A nanobody against a winged helix domain

The target is a winged helix DNA-binding domain-containing protein from Actinomycetes, or possibly one domain of that protein. The site spans parts of its helices, its β-strands and the loops that connect them. All structures and outcomes here are computed, so every statement about binding is a model's prediction and none is a measurement.

Target sequence: MGSDARFDESIHAPTRLRLCALLRPVDYAEFSTITATLAVSEANLSKTIKNLVDLGYVATSKETSPDRPDSRRRTNVSLTGRGRLAFDRHLAALQDLADSSRVDAIPTAPPPVP

Starting nanobody: QVQLQESGGGLVQAGGSLRLSCAASGSTDSIDIMGWYRQAPGKEREFVATIVNERFTDYADSVKGRFTISRDNAKNTVYLQMNSLKPEDTAVYYCAVANYGNIRDPETYPYWGQGTQVTVSS

Backbone model:
Amino acid sequence: MGSDARFDESIHAPTRLRLCALLRPVDYAEFSTITATLAVSEANLSKTIKNLVDLGYVATSKETSPDRPDSRRRTNVSLTGRGRLAFDRHLAALQDLADSSRVDAIPTAPPPVP
Amino acid sequence: QVQLQESGGGLVQAGGSLRLSCAASGSTDSIDIMGWYRQAPGKEREFVATIVNERFTDYADSVKGRFTISRDNAKNTVYLQMNSLKPEDTAVYYCAVANYGNIRDPETYPYWGQGTQVTVSS
């Protein structure tokens, strides 16, 4: 497990969480690749990215596409160092929750004495 | 509060090389984005190159293949290696840092250096 576990409500929303998970193992991902991979609308992804940028978790680079002068610009999306740390802590918190639900047989401890 | 100090500018003939440095000091514990912009006389400040953390780099099309950005996080310093310089590269080069945002948008950057002059003669 990484650093200290800390549940982060701001990235637990389904699309935000999936975006962070997609970005975590790579240096960046293109907007169109993200929409295809997560099967989300461009509007939903755009709003999700904006929210994560506002939180300080994401950086973007918006490029002009020379192949499509009348189409949308390309956007590359990357987790910041803060975003990576927040996601790692959040994932650790989720793992702790999962581990407590799968407790193996544990020797009986004596009851606490007041 | 972050202070930025650029160095390495100068006069060089076309085809030459320069290496710019920018040292960050002050409250530097969360600088994720470090980059270079330039401004020629009478023109708007334009994006040159940016590095996010130590891995994601992005360059303006006009400098790809000639310029290389890198950083040393232990020294909080970003570098711009400029090779095959052209007269069109003549400008004041500014270092900029940010924590998040669109790395190609100058409004993303709350902290800027004073600038260093690069002059490329033919």
């Amino acid at each position: 497990m990484g650093s200290d576990a800390r549940f982060d409500e701001s990235i637990h929303a389904p699309t935000r969480l999936r975006l962070c998970a997609l970005l975590r193992p790579v240096d960046y991902a293109e907007f169109s690749t993200i929409t295809a991979t997560l099967a989300v609308s461009e509007a939903n992804l755009s709003k999700t990215i904006k929210n994560l940028v506002d939180l300080g978790y994401v950086a973007t680079s918006k490029e002009t596409s020379p192949d499509r002068p009348d189409s949308r610009r390309r956007t590359n999306v990357s987790l910041t160092g803060r975003g990576r740390l927040a996601f790692d802590r959040h994932l650790a918190a989720l793992q702790d929750l999962a581990d407590s639900s799968r407790v193996d047989a544990i020797p009986t401890a004596p009851p606490p004495v007041p | 509060q972050v202070q930025l100090q650029e160095s390495g500018g100068g006069l060089v003939q076309a085809g030459g090389s320069l290496r710019l440095s920018c040292a960050a000091s002050g409250s530097t514990d969360s600088i994720d984005i470090m980059g270079w912009y330039r401004q020629a006389p009478g023109k708007e400040r334009e994006f040159v190159a940016t590095i996010v953390n130590e891995r994601f780099t992005d360059y303006a099309d006009s400098v790809k293949g000639r310029f290389t950005i890198s950083r040393d996080n232990a020294k909080n310093t970003v570098y711009l290696q400029m090779n095959s310089l052209k007269p069109e590269d003549t400008a004041v080069y500014y270092c900029a840092v940010a924590n998040y945002g669109n790395i190609r948008d100058p409004e993303t950057y709350p902290y800027w250096g004073q600038g260093t002059q690069v002059t490329v003669s033919s």

Residues are numbered sequentially along each chain, not by an antibody scheme. Each candidate carries one or more swaps made in the template, the best design up to that point, and is compared with it.

1. In the nanobody's CDR2, N53 hydrogen-bonds to the backbone of target G81, at the start of a helix. What does N53T do? The predicted effect is positive, and this candidate becomes the template. The threonine gives up the hydrogen bond and only grazes target L79, T80, G81 and R84. A compact, branched side chain may sit more easily here, but the contacts themselves do not explain the gain.

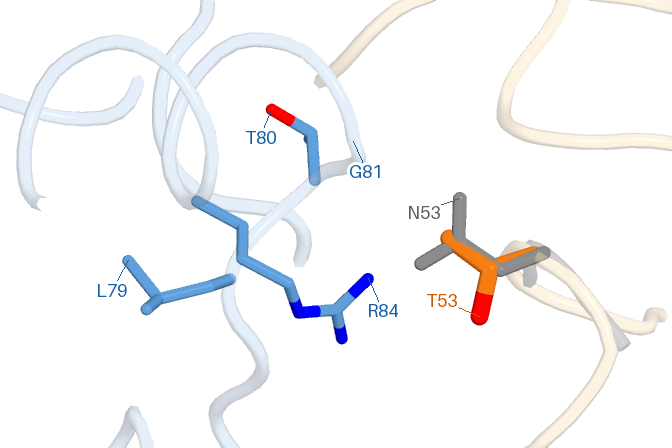
N53T beside target L79, T80, G81 and R84, with the old side chain in gray, the new one in orange and the target's residues in blue. These views use one predicted model apiece and draw its polar contacts as dashes; the description keeps to bonds found in a majority of the models.

2. CDR1 residue D32 lies against target T80 and hydrogen-bonds to the backbone of G81 and R82, while CDR3 residue Y100 rests on target V53 and G56. How does D32S+Y100F fare? Its predicted effect is strongly negative, and the model cannot place the nanobody with confidence. Aspartate is well suited to accepting hydrogen bonds from the exposed backbone NH groups at the start of a helix, and a shorter, neutral serine may do this less well. The tyrosine hydroxyl disappears at the same time, however, so neither swap can be blamed alone.

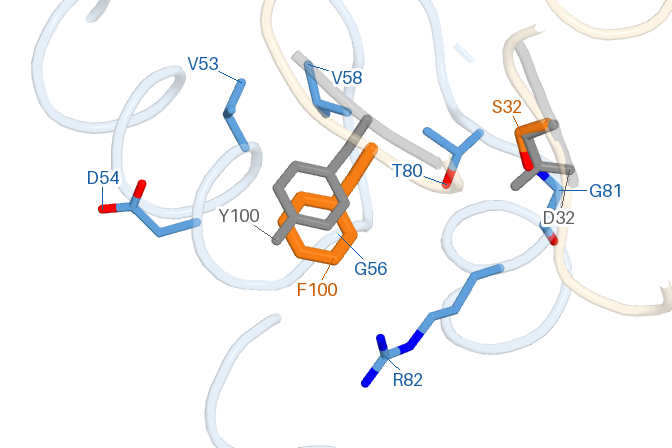
D32S+Y100F, with target V53, D54, G56, V58, T80, G81 and R82.

3. The ring of F56, in CDR2, sits against target Y28, S61 and N76. What follows from F56L, which keeps the position hydrophobic? The predicted effect is negative by a wide margin, and no reliable binding arrangement emerges. Leucine is smaller than phenylalanine and lacks its flat face. The likely lesson is that this patch, with a tyrosine of its own, needs the shape of a ring as well as a nonpolar surface.

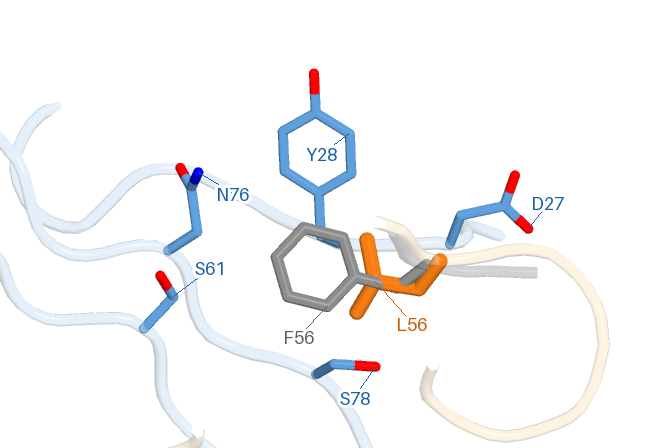
F56L laid onto the earlier design's pose, near target D27, Y28, S61, N76 and S78.

4. CDR3 residue I103 forms a backbone-to-backbone hydrogen bond with target T60 and leans on S61. What happens with I103T? A large negative effect is predicted, with the nanobody's position left uncertain. Threonine has the same backbone and is also β-branched, so in principle it could keep the hydrogen bond. The loss therefore suggests that isoleucine's larger, nonpolar side chain matters, perhaps by holding the loop against the target's strand.

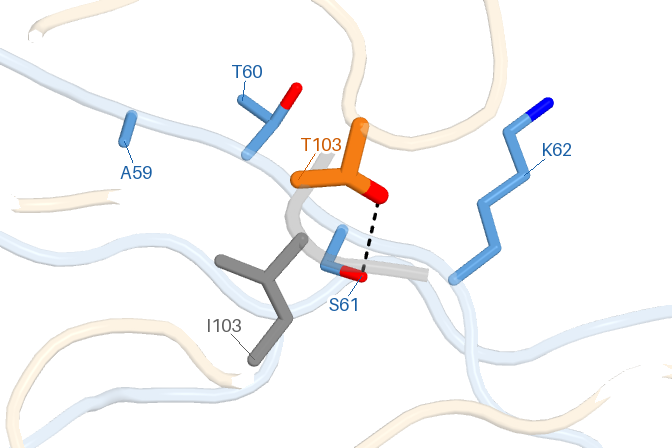
I103T, with target A59, T60, S61 and K62.

5. Y100 in the template still covers target V53 and G56, where a helix runs into a loop. What does Y100K bring? Here the predicted effect is negative, and the template stays. The lysine contacts target D54 and hydrogen-bonds to its backbone, in place of the tyrosine's contacts. Elsewhere, nanobody T53 settles onto target T80 and nanobody R104 loses touch with target K62. The new hydrogen bond apparently does not pay for moving a long, charged chain into this spot.

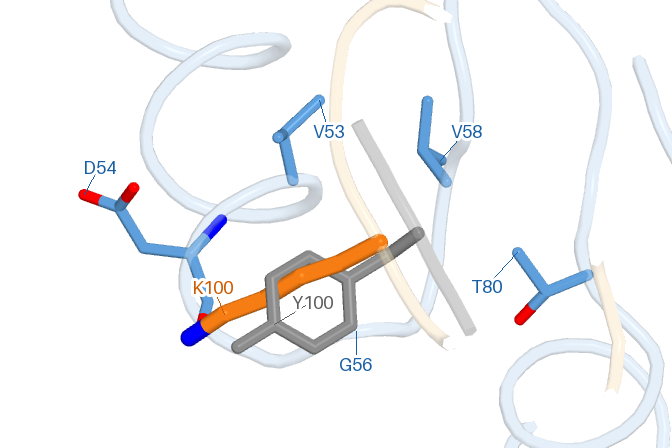
Y100K, with target V53, D54, G56, V58 and T80.

6. S30 in CDR1 just brushes target R82, and G101 in CDR3 pairs its backbone with that of target T60. What is the result of S30P+G101A? The predicted effect is heavily negative, and the model finds no placement it trusts. Proline restricts the backbone of CDR1, while alanine adds a methyl group where CDR3 runs close to the target's strand. Either could disturb the fit, and this candidate cannot tell them apart.

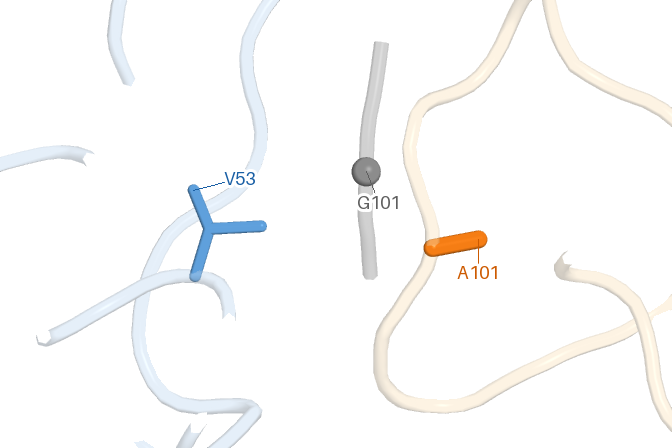
The G101A swap of this candidate, with target V53.

7. Y100S takes away the ring that lies on target V53 and G56 and leaves a short side chain with a hydroxyl. How does it compare? The predicted effect is strongly positive, making this the new template. The serine keeps the contact with G56 and hydrogen-bonds to the backbone of target V53, and nanobody T53 now rests on target T80. Since lysine also makes a hydrogen bond yet does worse than tyrosine, size is the more plausible explanation. A small residue may let CDR3 lie closer to the target.

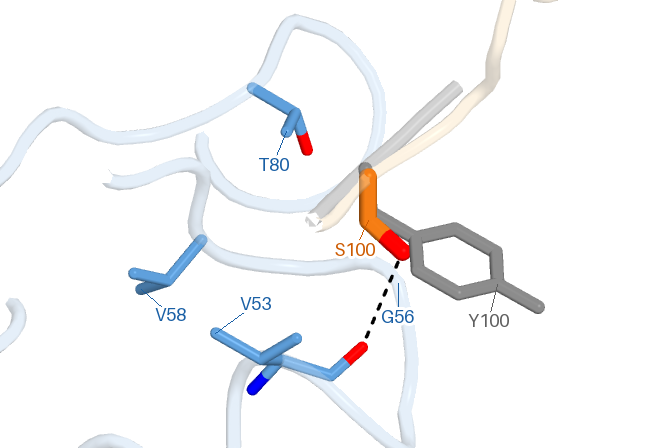
Y100S, with target V53, G56, V58 and T80.

8. S30 makes only a glancing contact with target R82, whereas CDR3 residue N102 touches target K62 and hydrogen-bonds to its backbone. What comes of placing aromatic rings at both, in S30F+N102Y? The pair has a positive predicted effect and is carried forward. F30 lies along the target helix at G81, R82 and L85, and Y102 reaches across target V53, T60, K62 and T64. Nanobody G101 adds a backbone hydrogen bond to target V58, and R104 moves against target R73 despite their like charges. D32 loses its packing on G81 and its hydrogen bond to R82, and nanobody T53 slips off T80. The rings probably help by burying more nonpolar surface, though the gain cannot be divided between them.

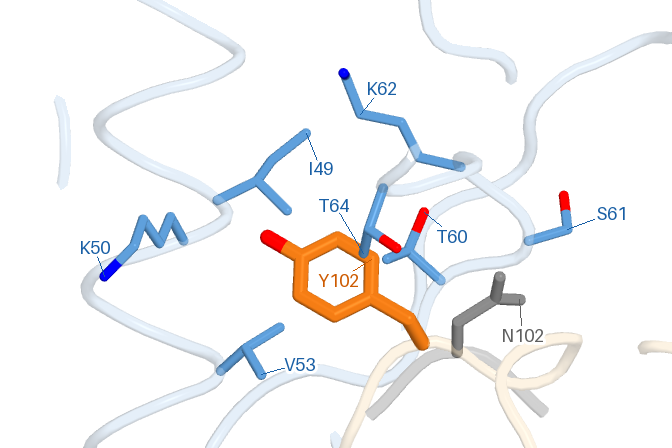
The N102Y swap of this candidate, with target I49, K50, V53, T60, S61, K62 and T64.

9. Y102 now spans target V53, T60, K62 and T64. What does Y102I do to this candidate? The effect predicted is large and negative. Isoleucine makes only faint contact with T60, nanobody G101 loses its bond to target V58, and F56 loses target S78. Other contacts shift too: nanobody T53 returns to T80, R104 moves away from R73, and nanobody D58 hydrogen-bonds to target S61 while nearing the like-charged E63. The tyrosine seems to supply a reach from helix to loop that a shorter, branched side chain cannot match.

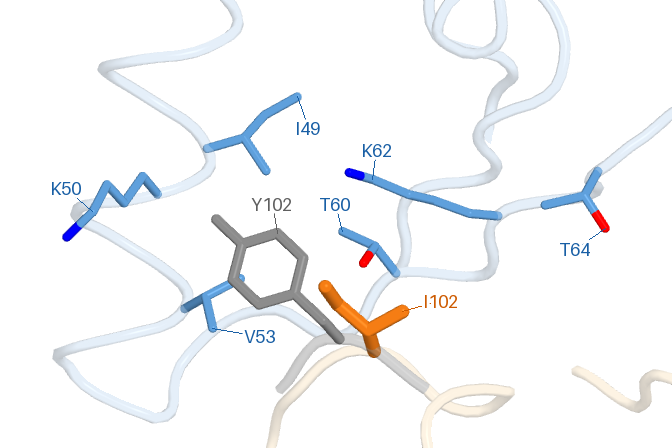
Y102I, with target I49, K50, V53, T60, K62 and T64.

10. In the current template, S100 touches target G56 but no longer shows its hydrogen bond to target V53. What if S100G removes the side chain altogether? The predicted effect is essentially neutral, so serine is kept. The glycine only skims target V58 and T80. Its near tie with serine supports the inference that this position benefits from being small and depends little on the hydroxyl.

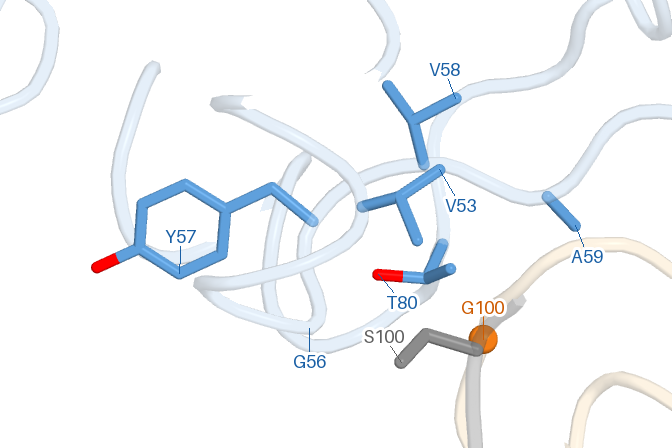
S100G, with target V53, G56, Y57, V58, A59 and T80.

11. Y102 covers target V53, T60, K62 and T64, and R104 lies against target R73, one positive charge beside another. How does Y102I+R104W turn out? The prediction is a sharply negative effect, with no dependable model of the complex. Y102I is already very costly alone and could account for this. Tryptophan removes the like-charge pairing but does not rescue the design, and its own effect remains unknown.

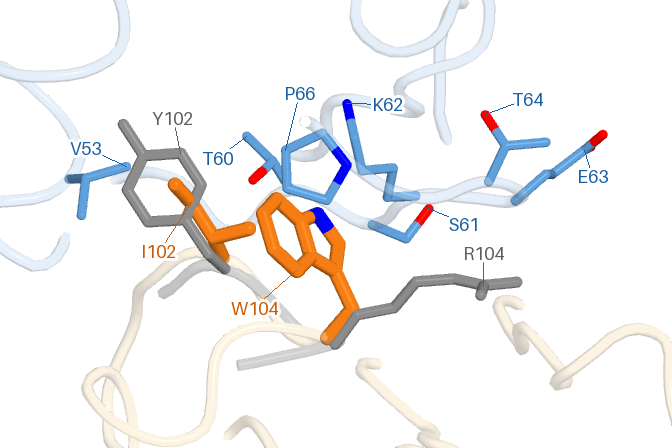
Y102I+R104W, with target V53, T60, S61, K62, E63, T64 and P66.

12. Nanobody F56 now contacts target Y28, T60, S61, N76 and S78, and R104 still adjoins target R73. What do the neutral, polar side chains of F56Q+R104Q achieve? Their predicted effect is strongly negative, and the model is unsure where the nanobody sits. Losing the ring at position 56 is a plausible cause, given the result with leucine. R104Q is not tested separately, so this says little about whether the arginine is needed.

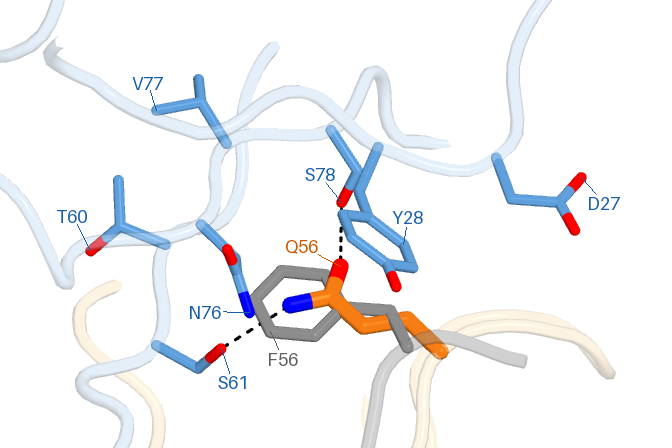
The F56Q swap of this candidate, with target D27, Y28, T60, S61, N76, V77 and S78.

13. Nanobody D58, in CDR2, hydrogen-bonds to target S61 in the starting design but only brushes it in the template. What does D58A change? The predicted effect is negligible, and the template keeps its aspartate. The alanine has no lasting contact with the target. This position appears to lie at the rim of the interface, where the carboxylate adds little.

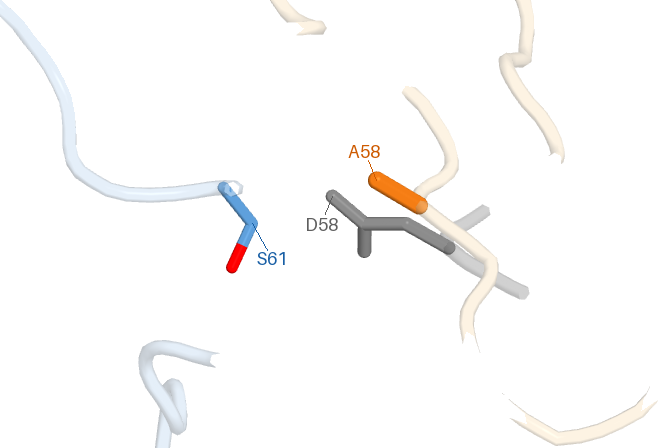
D58A, with target S61.

14. The backbone of nanobody G101 hydrogen-bonds to the backbones of target V58 and T60. What happens when G101D gives it an acidic side chain? The predicted effect is deeply negative, and no trustworthy placement is found. Glycine fits into tight spaces and adopts backbone angles that other residues find difficult. Aspartate probably crowds or distorts the pairing with the strand, in line with the earlier candidate that carries G101A.

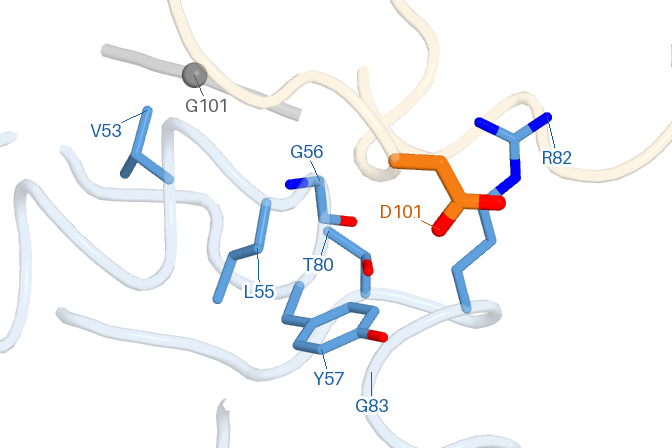
G101D laid onto the earlier design's pose, near target V53, L55, G56, Y57, T80, R82 and G83.

15. Nanobody D32 rests on target T80 and retains its hydrogen bond to the backbone of G81. What is the outcome of D32V? A large negative effect is predicted. The nanobody adopts a different pose, in which the valine lies on target A59 and T80. Valine's side chain cannot accept a hydrogen bond, so the aspartate's hold on the start of the helix probably helps set the binding orientation. That reading also fits the poor result of the candidate containing D32S.

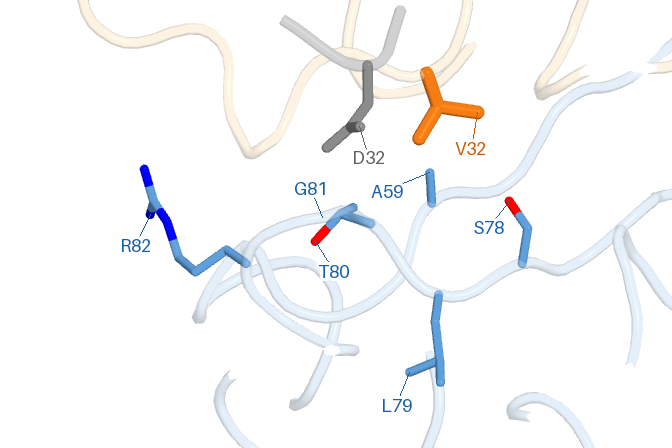
D32V, with target A59, S78, L79, T80, G81 and R82.

16. G101Q puts a longer, uncharged side chain on the residue whose backbone pairs with target V58 and T60. How does it fare? The predicted effect is negative and large, and the model settles on no convincing complex. Because glutamine is neutral, charge alone is unlikely to explain the losses at this position. Together with the aspartate result, and the less conclusive alanine one, it suggests a need for glycine's small size or backbone freedom.

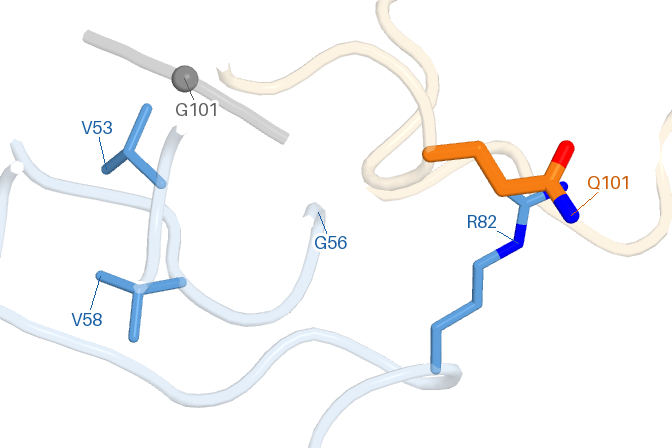
G101Q laid onto the earlier design's pose, near target V53, G56, V58 and R82.

The best design overall is candidate 8, which carries S30F+N53T+Y100S+N102Y relative to the start. It is predicted to bind far better than the starting nanobody, and its interface is modelled with confidence.

Final nanobody: QVQLQESGGGLVQAGGSLRLSCAASGSTDFIDIMGWYRQAPGKEREFVATIVTERFTDYADSVKGRFTISRDNAKNTVYLQMNSLKPEDTAVYYCAVANSGYIRDPETYPYWGQGTQVTVSS

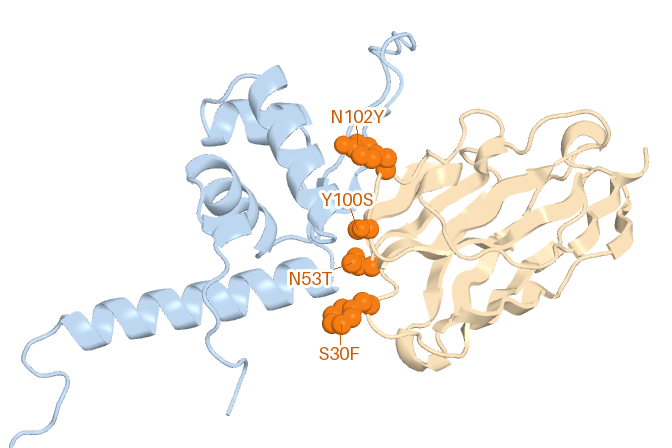
The whole final complex, with the target in pale blue, the nanobody in pale orange and the side chains that differ from the start as orange spheres.

What the predictions favor on this target is a CDR3 that pairs backbone to backbone with the strand at target V58 and T60. In the nanobody, that calls for a small residue such as serine or glycine at 100, glycine at 101, a broad aromatic side chain at 102 and a nonpolar one like isoleucine at 103. They also favor a ring at nanobody position 56, against target Y28 and its neighbors, and aspartate at 32, bonded to the backbone of target G81. Threonine is preferred to asparagine at nanobody position 53. F30 covers the helix at target G81, R82 and L85, though its benefit is never isolated.

Nanobody I33 and V52 contact target A59, and nanobody R55 forms a salt bridge with target D27, but none of these is varied. Nanobody position 58 tolerates alanine. Like charges remain close between nanobody R104 and target R73, and between nanobody D61 and target D70, with no evidence that removing them helps. The changes the predictions argue against in the nanobody are bulk at 100, any side chain at 101, loss of the ring at 56 or 102, a smaller polar residue at 103, and a nonpolar replacement for D32.